# Fitting an antibody to a charged and aromatic glycoside hydrolase surface

A surface that mixes acids, bases, aromatic rings and exposed backbone poses a problem of compensation. A binder that covers the nonpolar parts also strips water from the polar groups between them, and those groups then need new partners. Here the surface belongs to a glycoside hydrolase family 25 protein from Paenibacillus, possibly a single domain of it, and the binder is an antibody Fv.

Target sequence: MQQRNSRNAQGIDVSRYQGKIDWKAVKDDGISFAFIKASQGKSYRDKTFIGNAQAARAVGVMVGAYHYLDDSAKTPEDARREAANFVSAIDSAGGISAFDLPPVMDYESKLSPT

Starting design: VH: QVQLVQSGAEVKKPGSSVKVSCKASGGSFNYGSISWVRQAPGQGLEWMGWIFPLDGDTNYAQKFQGRVIITADESSNTAYMELNSLKSEDTAVYYCAKSEYSFYASKGRLKEGLRVIWGQGTMVTVSS VL: DIVLTQTPLSLPVSLGDQASISCRSSQSLVDFFGKTDLHWYLQKPGQSPKLLIYKVSNRASGVPDRFSGSGSGTDFTLKISRVEAEDLGVYFCSQLKEDKTVTFGAGTKLELK

A model of the two together, with the target as the first chain:
């Protein structure tokens, strides 16, 4: 989750780790956007993704999806399969038009190009 | 506030398995993660793996991959850690720890907090 | 894997001293969203560890203000402005990446001279 300061848009990032979120309270506190975890690795889907995306947007918080690359991704083929998982997660949530911000892959420098 | 109570001490022979339980009470079992961390006598903390009870997802430290199985039973609010093929160097206190991020209002501002609640520990002794 | 290196491993003090403990990470702990999931725990003799500082500098509930954390990137410091008897024990730094691995430093034993 990002630290708020006067120079940045006020936002947070969330996943299953945060549990049940009171999105109206989040909006009332001045949070204007949220990145919501959609997926990780080749097949993992965050069960809280669709519900959080819908609830956040319903109260006027701009939403974006993010994907967390698995440390085991070693090849370009692995990366492409992770991206496919992410795209599929977004599609299941209503596609790109259901989100206000560009999708983000949370890339780690450990990924091997070979 | 969540409390974690672990099963009692165990004495095991090399080559056997141990299954330690961690029962949560006083809070939400399904939210956040439960990690298992061990501490050999006089040594530091060694993370073994975690589970998210909400979806059953697990991740294990490379050192324990293939020997450890972490599970959760929502109906009993209990997590389990099973360690197989025990060796004398597995003698340690085994802790469960529950990690929860939360949001709360403070002076009209939203803050994120982290809480980590630890069980009391379970001594597992592996000797012939 | 991320390696956390603590120095010193043992820190003898007198009550009332200032204490400083270092934790160095083998790679940057700053994530894509600008968060740094570097935490500090205290384990008092005979007890389970307890969360002391989270995300570099935030004191956990009930932690006195004589404890402070700082640092960025790969270098982090825990300071105790005036050591009290209840502060004795072993201090661990830890990284906890959401949905990934957890790593602990080897520990720093804070003990009386």
């Amino acid at each position: 989750m990002q630290q708020r300061n006067s120079r940045n848009a006020q936002g947070i990032d969330v996943s299953r780790y945060q549990g049940k979120i009171d999105w109206k309270a989040v909006k009332d506190d001045g949070i204007s956007f949220a990145f919501i975890k959609a997926s990780q690795g080749k097949s993992y889907r965050d069960k809280t993704f669709i519900g959080n995306a819908q609830a956040a947007r319903a109260v006027g918080v701009m939403v974006g999806a993010y994907h967390y690359l698995d440390d085991s991704a070693k090849t370009p083929e692995d990366a492409r399969r992770e991206a496919a998982n992410f795209v599929s997660a977004i599609d299941s949530a209503g596609g790109i038009s259901a989100f206000d911000l560009p999708p983000v892959m949370d890339y780690e420098s450990k990924l091997s190009p070979t | 506030q969540v409390q974690l109570v672990q099963s009692g001490a165990e004495v095991k022979k090399p080559g056997s398995s141990v299954k330690v339980s961690c029962k949560a009470s006083g809070g939400s079992f399904n939210y956040g993660s439960i990690s298992w961390v061990r501490q050999a006598p006089g040594q530091g903390l060694e993370w073994m793996g975690w589970i998210f009870p909400l979806d059953g997802d697990t991740n294990y430290a490379q050192k324990f991959q293939g020997r450890v199985i972490i599970t959760a039973d929502e109906s009993s609010n209990t997590a389990y850690m099973e360690l197989n093929s025990l060796k004398s160097e597995d003698t340690a206190v085994y802790y469960c720890a529950k990690s929860e991020y939360s949001f709360y209002a403070s002076k009209g501002r939203l803050k994120e907090g982290l809480r980590v609640i630890w069980g009391q520990g379970t001594m597992v002794t592996v000797s012939s | 894997d991320i390696v956390l290196t603590q120095t010193p491993l043992s820190l003898p003090v007198s009550l009332g001293d200032q204490a400083s403990i270092s934790c160095r990470s083998s790679q940057s702990l700053v994530d894509f969203f600008g968060k740094t999931d570097l935490h500090w725990y205290l384990q008092k003799p005979g007890q389970s560890p307890k969360l002391l500082i989270y995300k570099v500098s935030n004191r956990a509930s009930g932690v006195p203000d004589r404890f402070s954390g700082s640092g960025s990137g790969t270098d982090f410091t825990l300071k105790i402005s005036r050591v009290e008897a209840e502060d004795l024990g072993v201090y661990f730094c830890s990284q906890l990446k959401e949905d990934k691995t957890v790593t602990f430093g080897a520990g720093t034993k804070l003990e009386l001279k």

All structures and outcomes here come from computational prediction, not from measurement. Binder residues carry the prefix VH or VL, and residues without a prefix belong to the target. Numbering runs sequentially along each chain and follows no antibody convention. Each variant is built on and compared with the reference, the best design up to that point.

## 1. VH G108D + VL F33D + VL D99H

In the starting design, VH G108 in CDR-H3 grazes D29, VL F33 in CDR-L1 lies against D13, F35 and Y66, and VL D99 in CDR-L3 forms a salt bridge with K37. As far as predicted binding goes, the combination is detrimental.

The variant cannot be placed reliably on the target. Removing a salt bridge and putting an acid beside D13 are both plausible costs, but their effects cannot be separated.

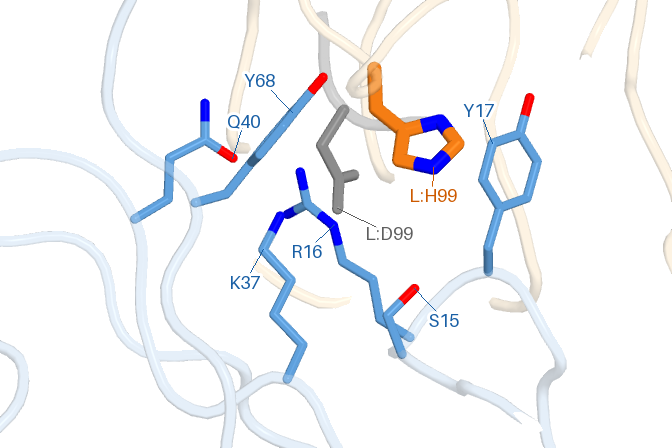
VL D99H, overlaid on the reference pose near R16, K37 and Y68, with the old side chain gray, the new one orange and target residues blue. Here and below, any dashes link polar atoms that lie close in one sampled model; the discussion ignores those that don't recur across predictions.

## 2. VH Y101L + VL F33D + VL K97E

VH Y101 in CDR-H3 rests on Y17 and Q18, VL F33 covers D13, F35 and Y66, and VL K97 in CDR-L3 pairs with E108. In modelled binding, the advantage goes to the reference.

No dependable pose emerges. The variant gives up aromatic surface and introduces acids where the target is already acidic, either of which could be responsible.

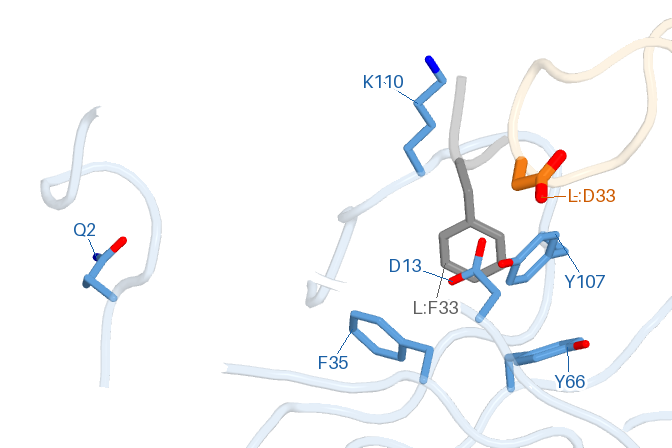
VL F33D with target residues including D13, F35 and Y66.

## 3. VH D55N + VH R109Q + VL F32W

VH D55 in CDR-H2 pairs with R16, hydrogen-bonds to Y44 and touches K47. VH R109 in CDR-H3 bonds through its backbone to D29, and VL F32 in CDR-L1 meets V104 and D106. The substitutions leave the predicted hold on the target looser.

The binding geometry is uncertain, so lost charge and a bulkier ring remain only candidate explanations.

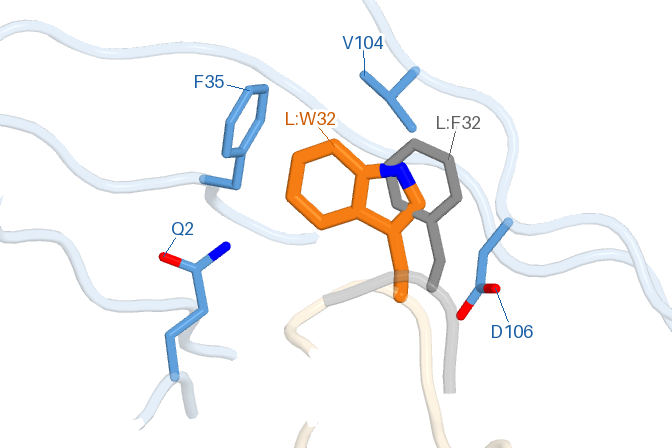
VL F32W, overlaid on the reference pose near F35, V104 and D106.

## 4. VH D57G

VH D57 in CDR-H2 sits against R16 and Y44 and forms a salt bridge with the arginine. For computed binding, the substitution is unfavorable.

The new contacts cannot be assigned with confidence. Glycine removes a carboxylate from beside R16 and may also make the loop more flexible.

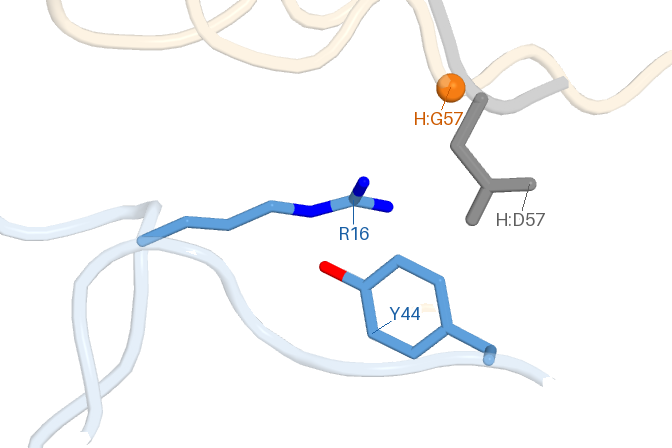
VH D57G with target residues R16 and Y44.

## 5. VH F52D

VH F52, also in CDR-H2, lays its ring against R16 and Y17. Between variant and reference, predicted binding favors the reference.

No trustworthy pose results. Although aspartate could in principle pair with R16, it probably cannot replace the broad contact a ring makes with arginine and tyrosine.

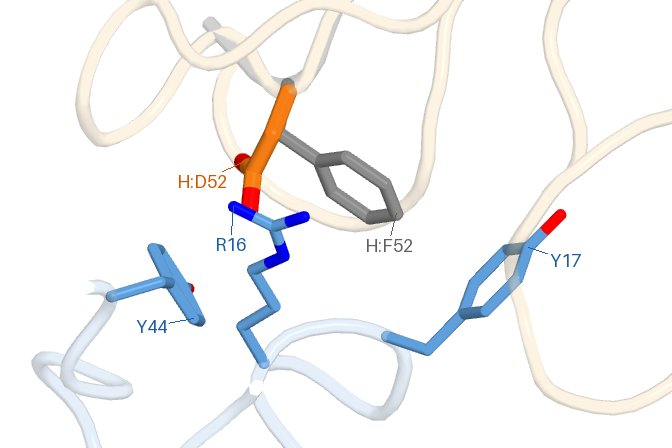
VH F52D, overlaid on the reference pose near R16, Y17 and Y44.

## 6. VH F103Y

VH F103 in CDR-H3 nestles among I12, V14, Q18 and I21. Tyrosine leaves the predicted hold tighter, and this variant becomes the reference.

The ring stays against I12, V14 and Q18, though no longer I21, and its hydroxyl bonds to the backbone of D13. Elsewhere, VH E100 reaches G19, VH L110 reaches I31 and VL E98 bonds to Y66, while VL K100 loses its bond to the L69 backbone. The likely benefit is that tyrosine satisfies a polar backbone group while preserving most of the packing.

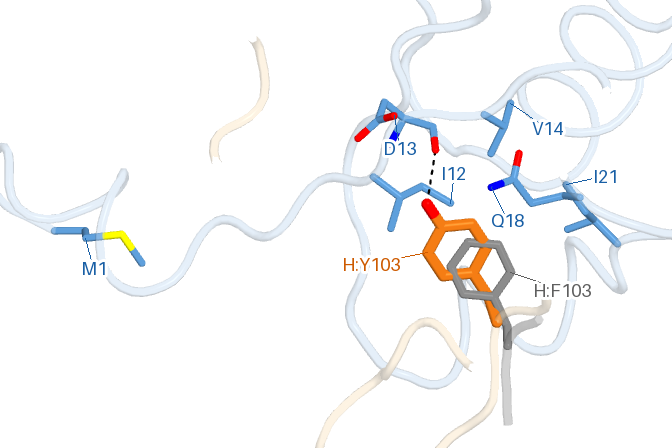
VH F103Y among I12, D13, V14, Q18 and I21.

## 7. VH S106L + VL Q27F + VL L96E

Neither VH S106 in CDR-H3 nor VL Q27 in CDR-L1 has a persistent target contact, while VL L96 in CDR-L3 leans on Y17. As far as predicted binding goes, the combination is strongly beneficial, and all three substitutions join VH F103Y in the reference.

VL F27 now lies along L111, S112 and P113, whereas VH L106 still has no steady partner and VL E96 only brushes Y17. VH Y103 regains I21 and forms backbone-to-backbone hydrogen bonds with K20 and D22. The added nonpolar contact at VL F27 is an appealing explanation, but no substitution is tested alone.

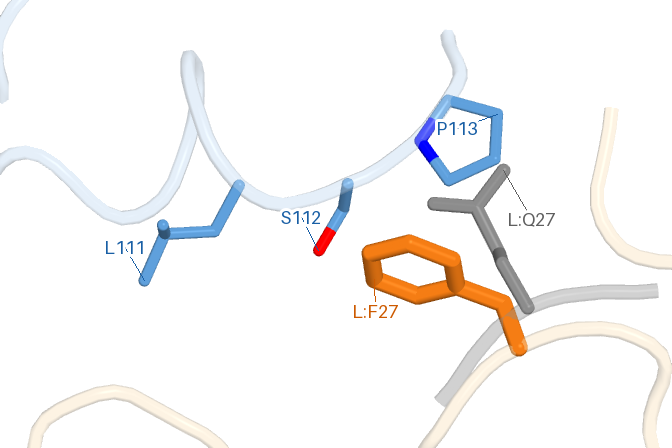
VL Q27F with target residues L111, S112 and P113.

## 8. VH Y31R + VH Y103F + VH R109E

VH Y31 in CDR-H1 covers G19 and K20, VH Y103 bonds to the D13 backbone from its pocket, and VH R109 now forms a salt bridge with D29. In modelled binding, the reference has a large advantage.

The variant has no reliable placement. Loss of the hydroxyl may contribute, as may the like charges introduced near K20 and D29.

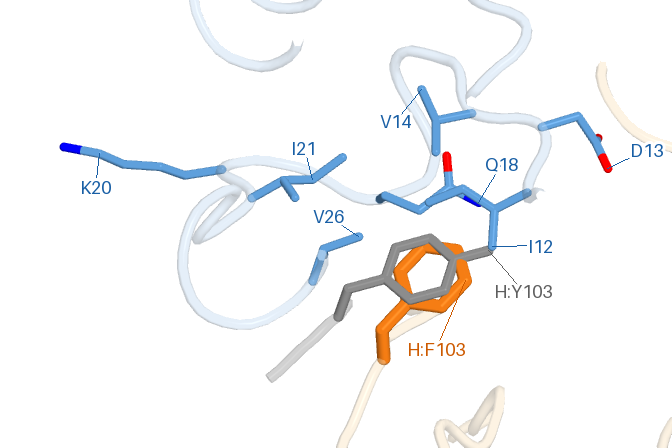
VH Y103F with target residues including I12, D13, V14 and I21.

## 9. VH Y31V + VH D55N + VL K35R

VH Y31 rests on G19 and K20, VH D55 engages R16, Y44 and K47, and VL K35 in CDR-L1 pairs with D13. The substitutions leave the expected hold much looser.

There is no clear pose from which to read a cause. VH D55N also appears in variant 3, which is consistent with a need for its charge, but both times it has company.

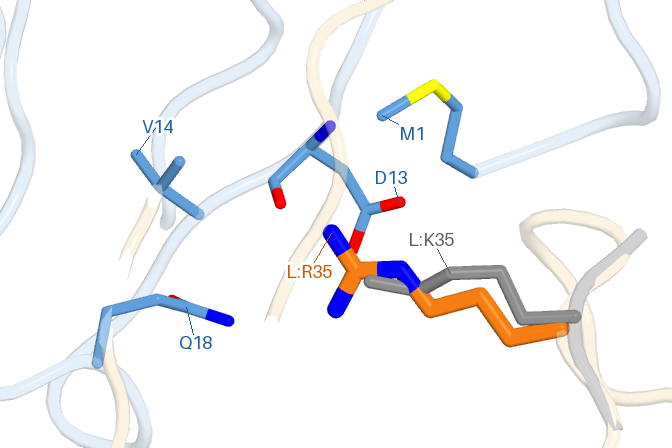
VL K35R, overlaid on the reference pose near D13, V14 and Q18.

## 10. VH L110F

VH L110 in CDR-H3 fits against A25, V26 and D29 on a target helix, and its backbone bonds to D29. For predicted binding, the substitution is highly detrimental.

Phenylalanine touches V26, D29 and I31 but gives up A25 and the backbone bond, and VH Y103 loses its bond to K20. New contacts, such as VH E112 with Q18, do not compensate. The larger, rigid ring probably changes how the loop seats against the helix.

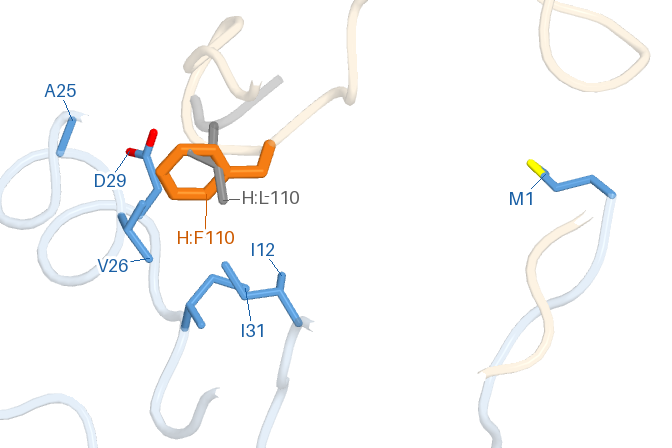
VH L110F near A25, V26, D29 and I31.

## 11. VH F52D + VL F33N + VL E98Y

VH F52 contacts R16 and Y17, and VL F33 contacts D13, F35 and Y66. VL E98 in CDR-L3 pairs with K37, hydrogen-bonds with Y66 and Y68 and touches Y17, though it lies near the acids D13 and D106. Computed binding favors the reference by a wide margin.

No credible arrangement is found. VH F52D is unfavorable alone in variant 5, and the VL substitutions may add to the cost.

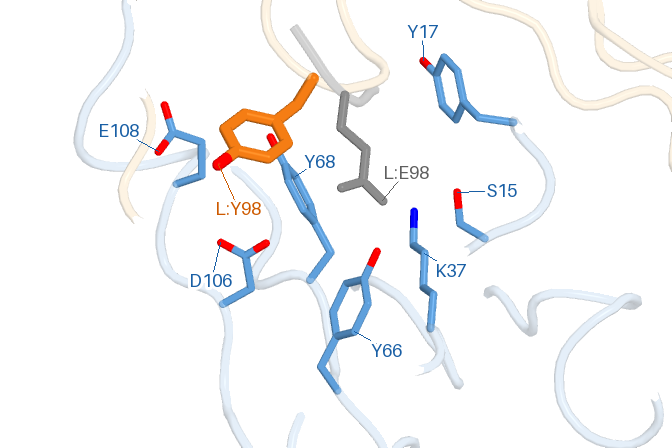
VL E98Y, overlaid on the reference pose near Y17, K37, Y66 and Y68.

## 12. VL D99G

In the reference, VL D99 forms salt bridges with R16 and K37, touches Q40 and Y68, and bonds through its backbone to Y17. Glycine leaves the predicted hold far looser.

Of these contacts only the backbone bond survives, and VL I2 and VL F27 also part from P113. The carboxylate probably anchors CDR-L3 between the target's basic side chains.

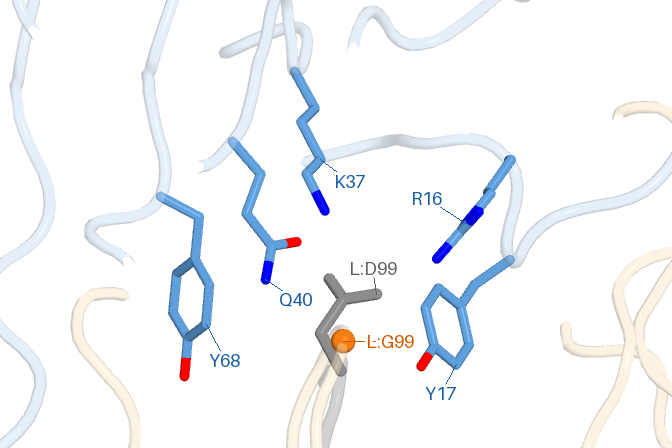
VL D99G with R16, Y17, K37, Q40 and Y68.

## 13. VL E98F

VL E98 balances its salt bridge to K37 and its bonds to Y66 and Y68 against the nearby negative charges of D13 and D106. As far as modelled binding goes, phenylalanine is detrimental.

The binder shifts, the new ring merely skims E108 and S109, and VH Y103 loses contact with I21 and its bond to K20. The glutamate's polar partnerships appear to outweigh any repulsion, although ring bulk may also matter.

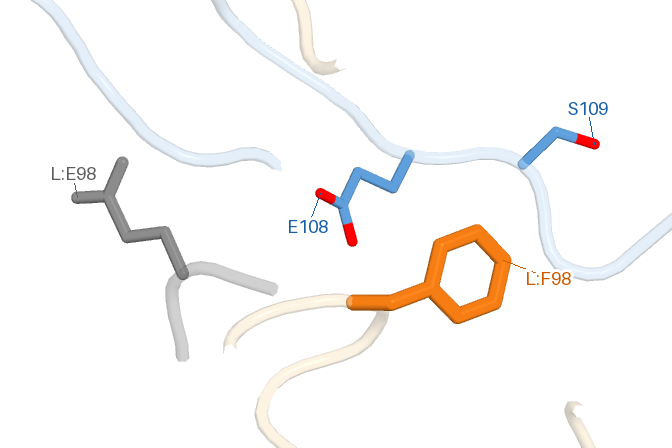
VL E98F near E108 and S109, with the reference binder overlaid on the variant's pose.

## 14. VL D99T

VL D99 links R16 and K37 while contacting Y17, Q40 and Y68. In predicted binding, the advantage lies heavily with the reference.

Threonine keeps contact with Q40 and Y68 but loses the salt bridges and the backbone bond to Y17. Glycine retains that bond and threonine retains the packing, yet both fare poorly, which points to the missing charge as the common cause.

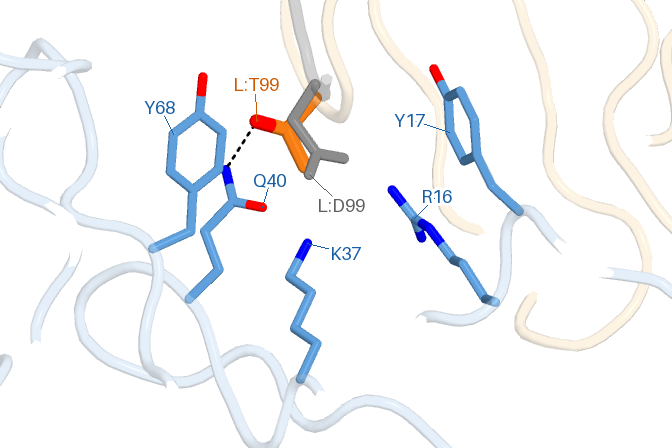
VL D99T with R16, Y17, K37, Q40 and Y68.

## 15. VH Y31R + VH L54F + VH Y101L

VH Y31 covers G19 and K20, and VH L54 in CDR-H2 touches K47 and bonds to it through the backbone. VH Y101 lies on Y17 and Q18 and pairs its backbone with those of Y17 and G19. The substitutions leave the computed hold much looser.

In a shifted pose, VH R31 scarcely reaches Y17 and Q18, VH F54 moves to T48, and VH L101 keeps only its packing against Y17. VH G32 picks up a backbone bond to Y17, but the original pairing along this target loop is disrupted. That may explain the loss, though it singles out no substitution.

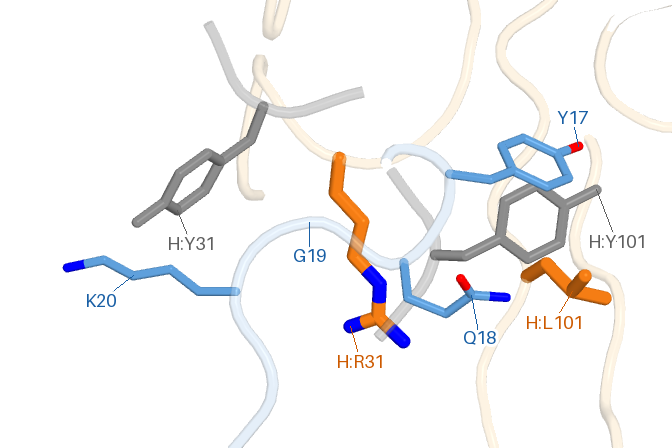
VH Y101L and VH Y31R with Y17, Q18, G19 and K20.

## 16. VH Y103F

VH Y103 sits among I12, V14, Q18 and I21, bonding through its hydroxyl to the D13 backbone and through its own backbone to K20 and D22. For predicted binding, the reversion is strongly detrimental.

Phenylalanine keeps the packing but none of those hydrogen bonds. Because only the hydroxyl is removed, the result supports the reading of variant 6 and suggests that this group also helps align the loop's backbone with the target's.

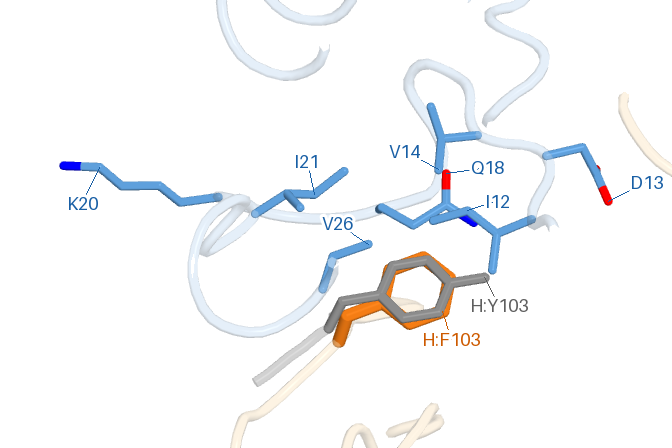
VH Y103F among I12, D13, V14, Q18, K20 and I21.

## What the target asks of a binder

The best design is variant 7, which carries VH F103Y + VH S106L + VL Q27F + VL L96E. It is predicted to bind far better than the starting design, and its interface is modelled with confidence.

Final design: VH: QVQLVQSGAEVKKPGSSVKVSCKASGGSFNYGSISWVRQAPGQGLEWMGWIFPLDGDTNYAQKFQGRVIITADESSNTAYMELNSLKSEDTAVYYCAKSEYSYYALKGRLKEGLRVIWGQGTMVTVSS VL: DIVLTQTPLSLPVSLGDQASISCRSSFSLVDFFGKTDLHWYLQKPGQSPKLLIYKVSNRASGVPDRFSGSGSGTDFTLKISRVEAEDLGVYFCSQEKEDKTVTFGAGTKLELK

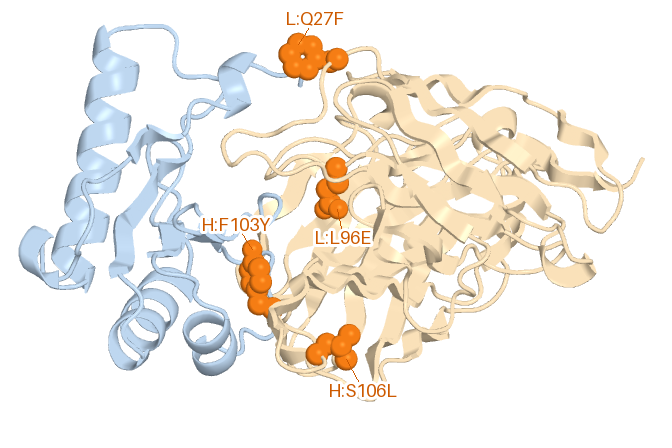
The final complex, with the target pale blue, the binder pale orange and side chains that differ from the start as orange spheres.

Single substitutions give the clearest guidance. The predictions favor tyrosine at VH 103, filling a largely nonpolar pocket while bonding to the D13 backbone, and leucine over phenylalanine at VH 110 against the helix. They favor acids facing R16 and K37, at VH 57, VL 98 and VL 99, and an aromatic ring at VH 52 against R16 and Y17.

Combined substitutions give more tentative support to phenylalanine at VL 27 beside L111 to P113, to aromatic rings at VH 31, VH 101 and VL 33, and to aspartate at VH 55.

The predictions disfavor removing the acids that meet R16 and K37, trading interface rings for small polar groups, and adding bulk against the helix. A side chain that preserves packing can still be costly here if it gives up a salt bridge or disturbs backbone hydrogen bonds.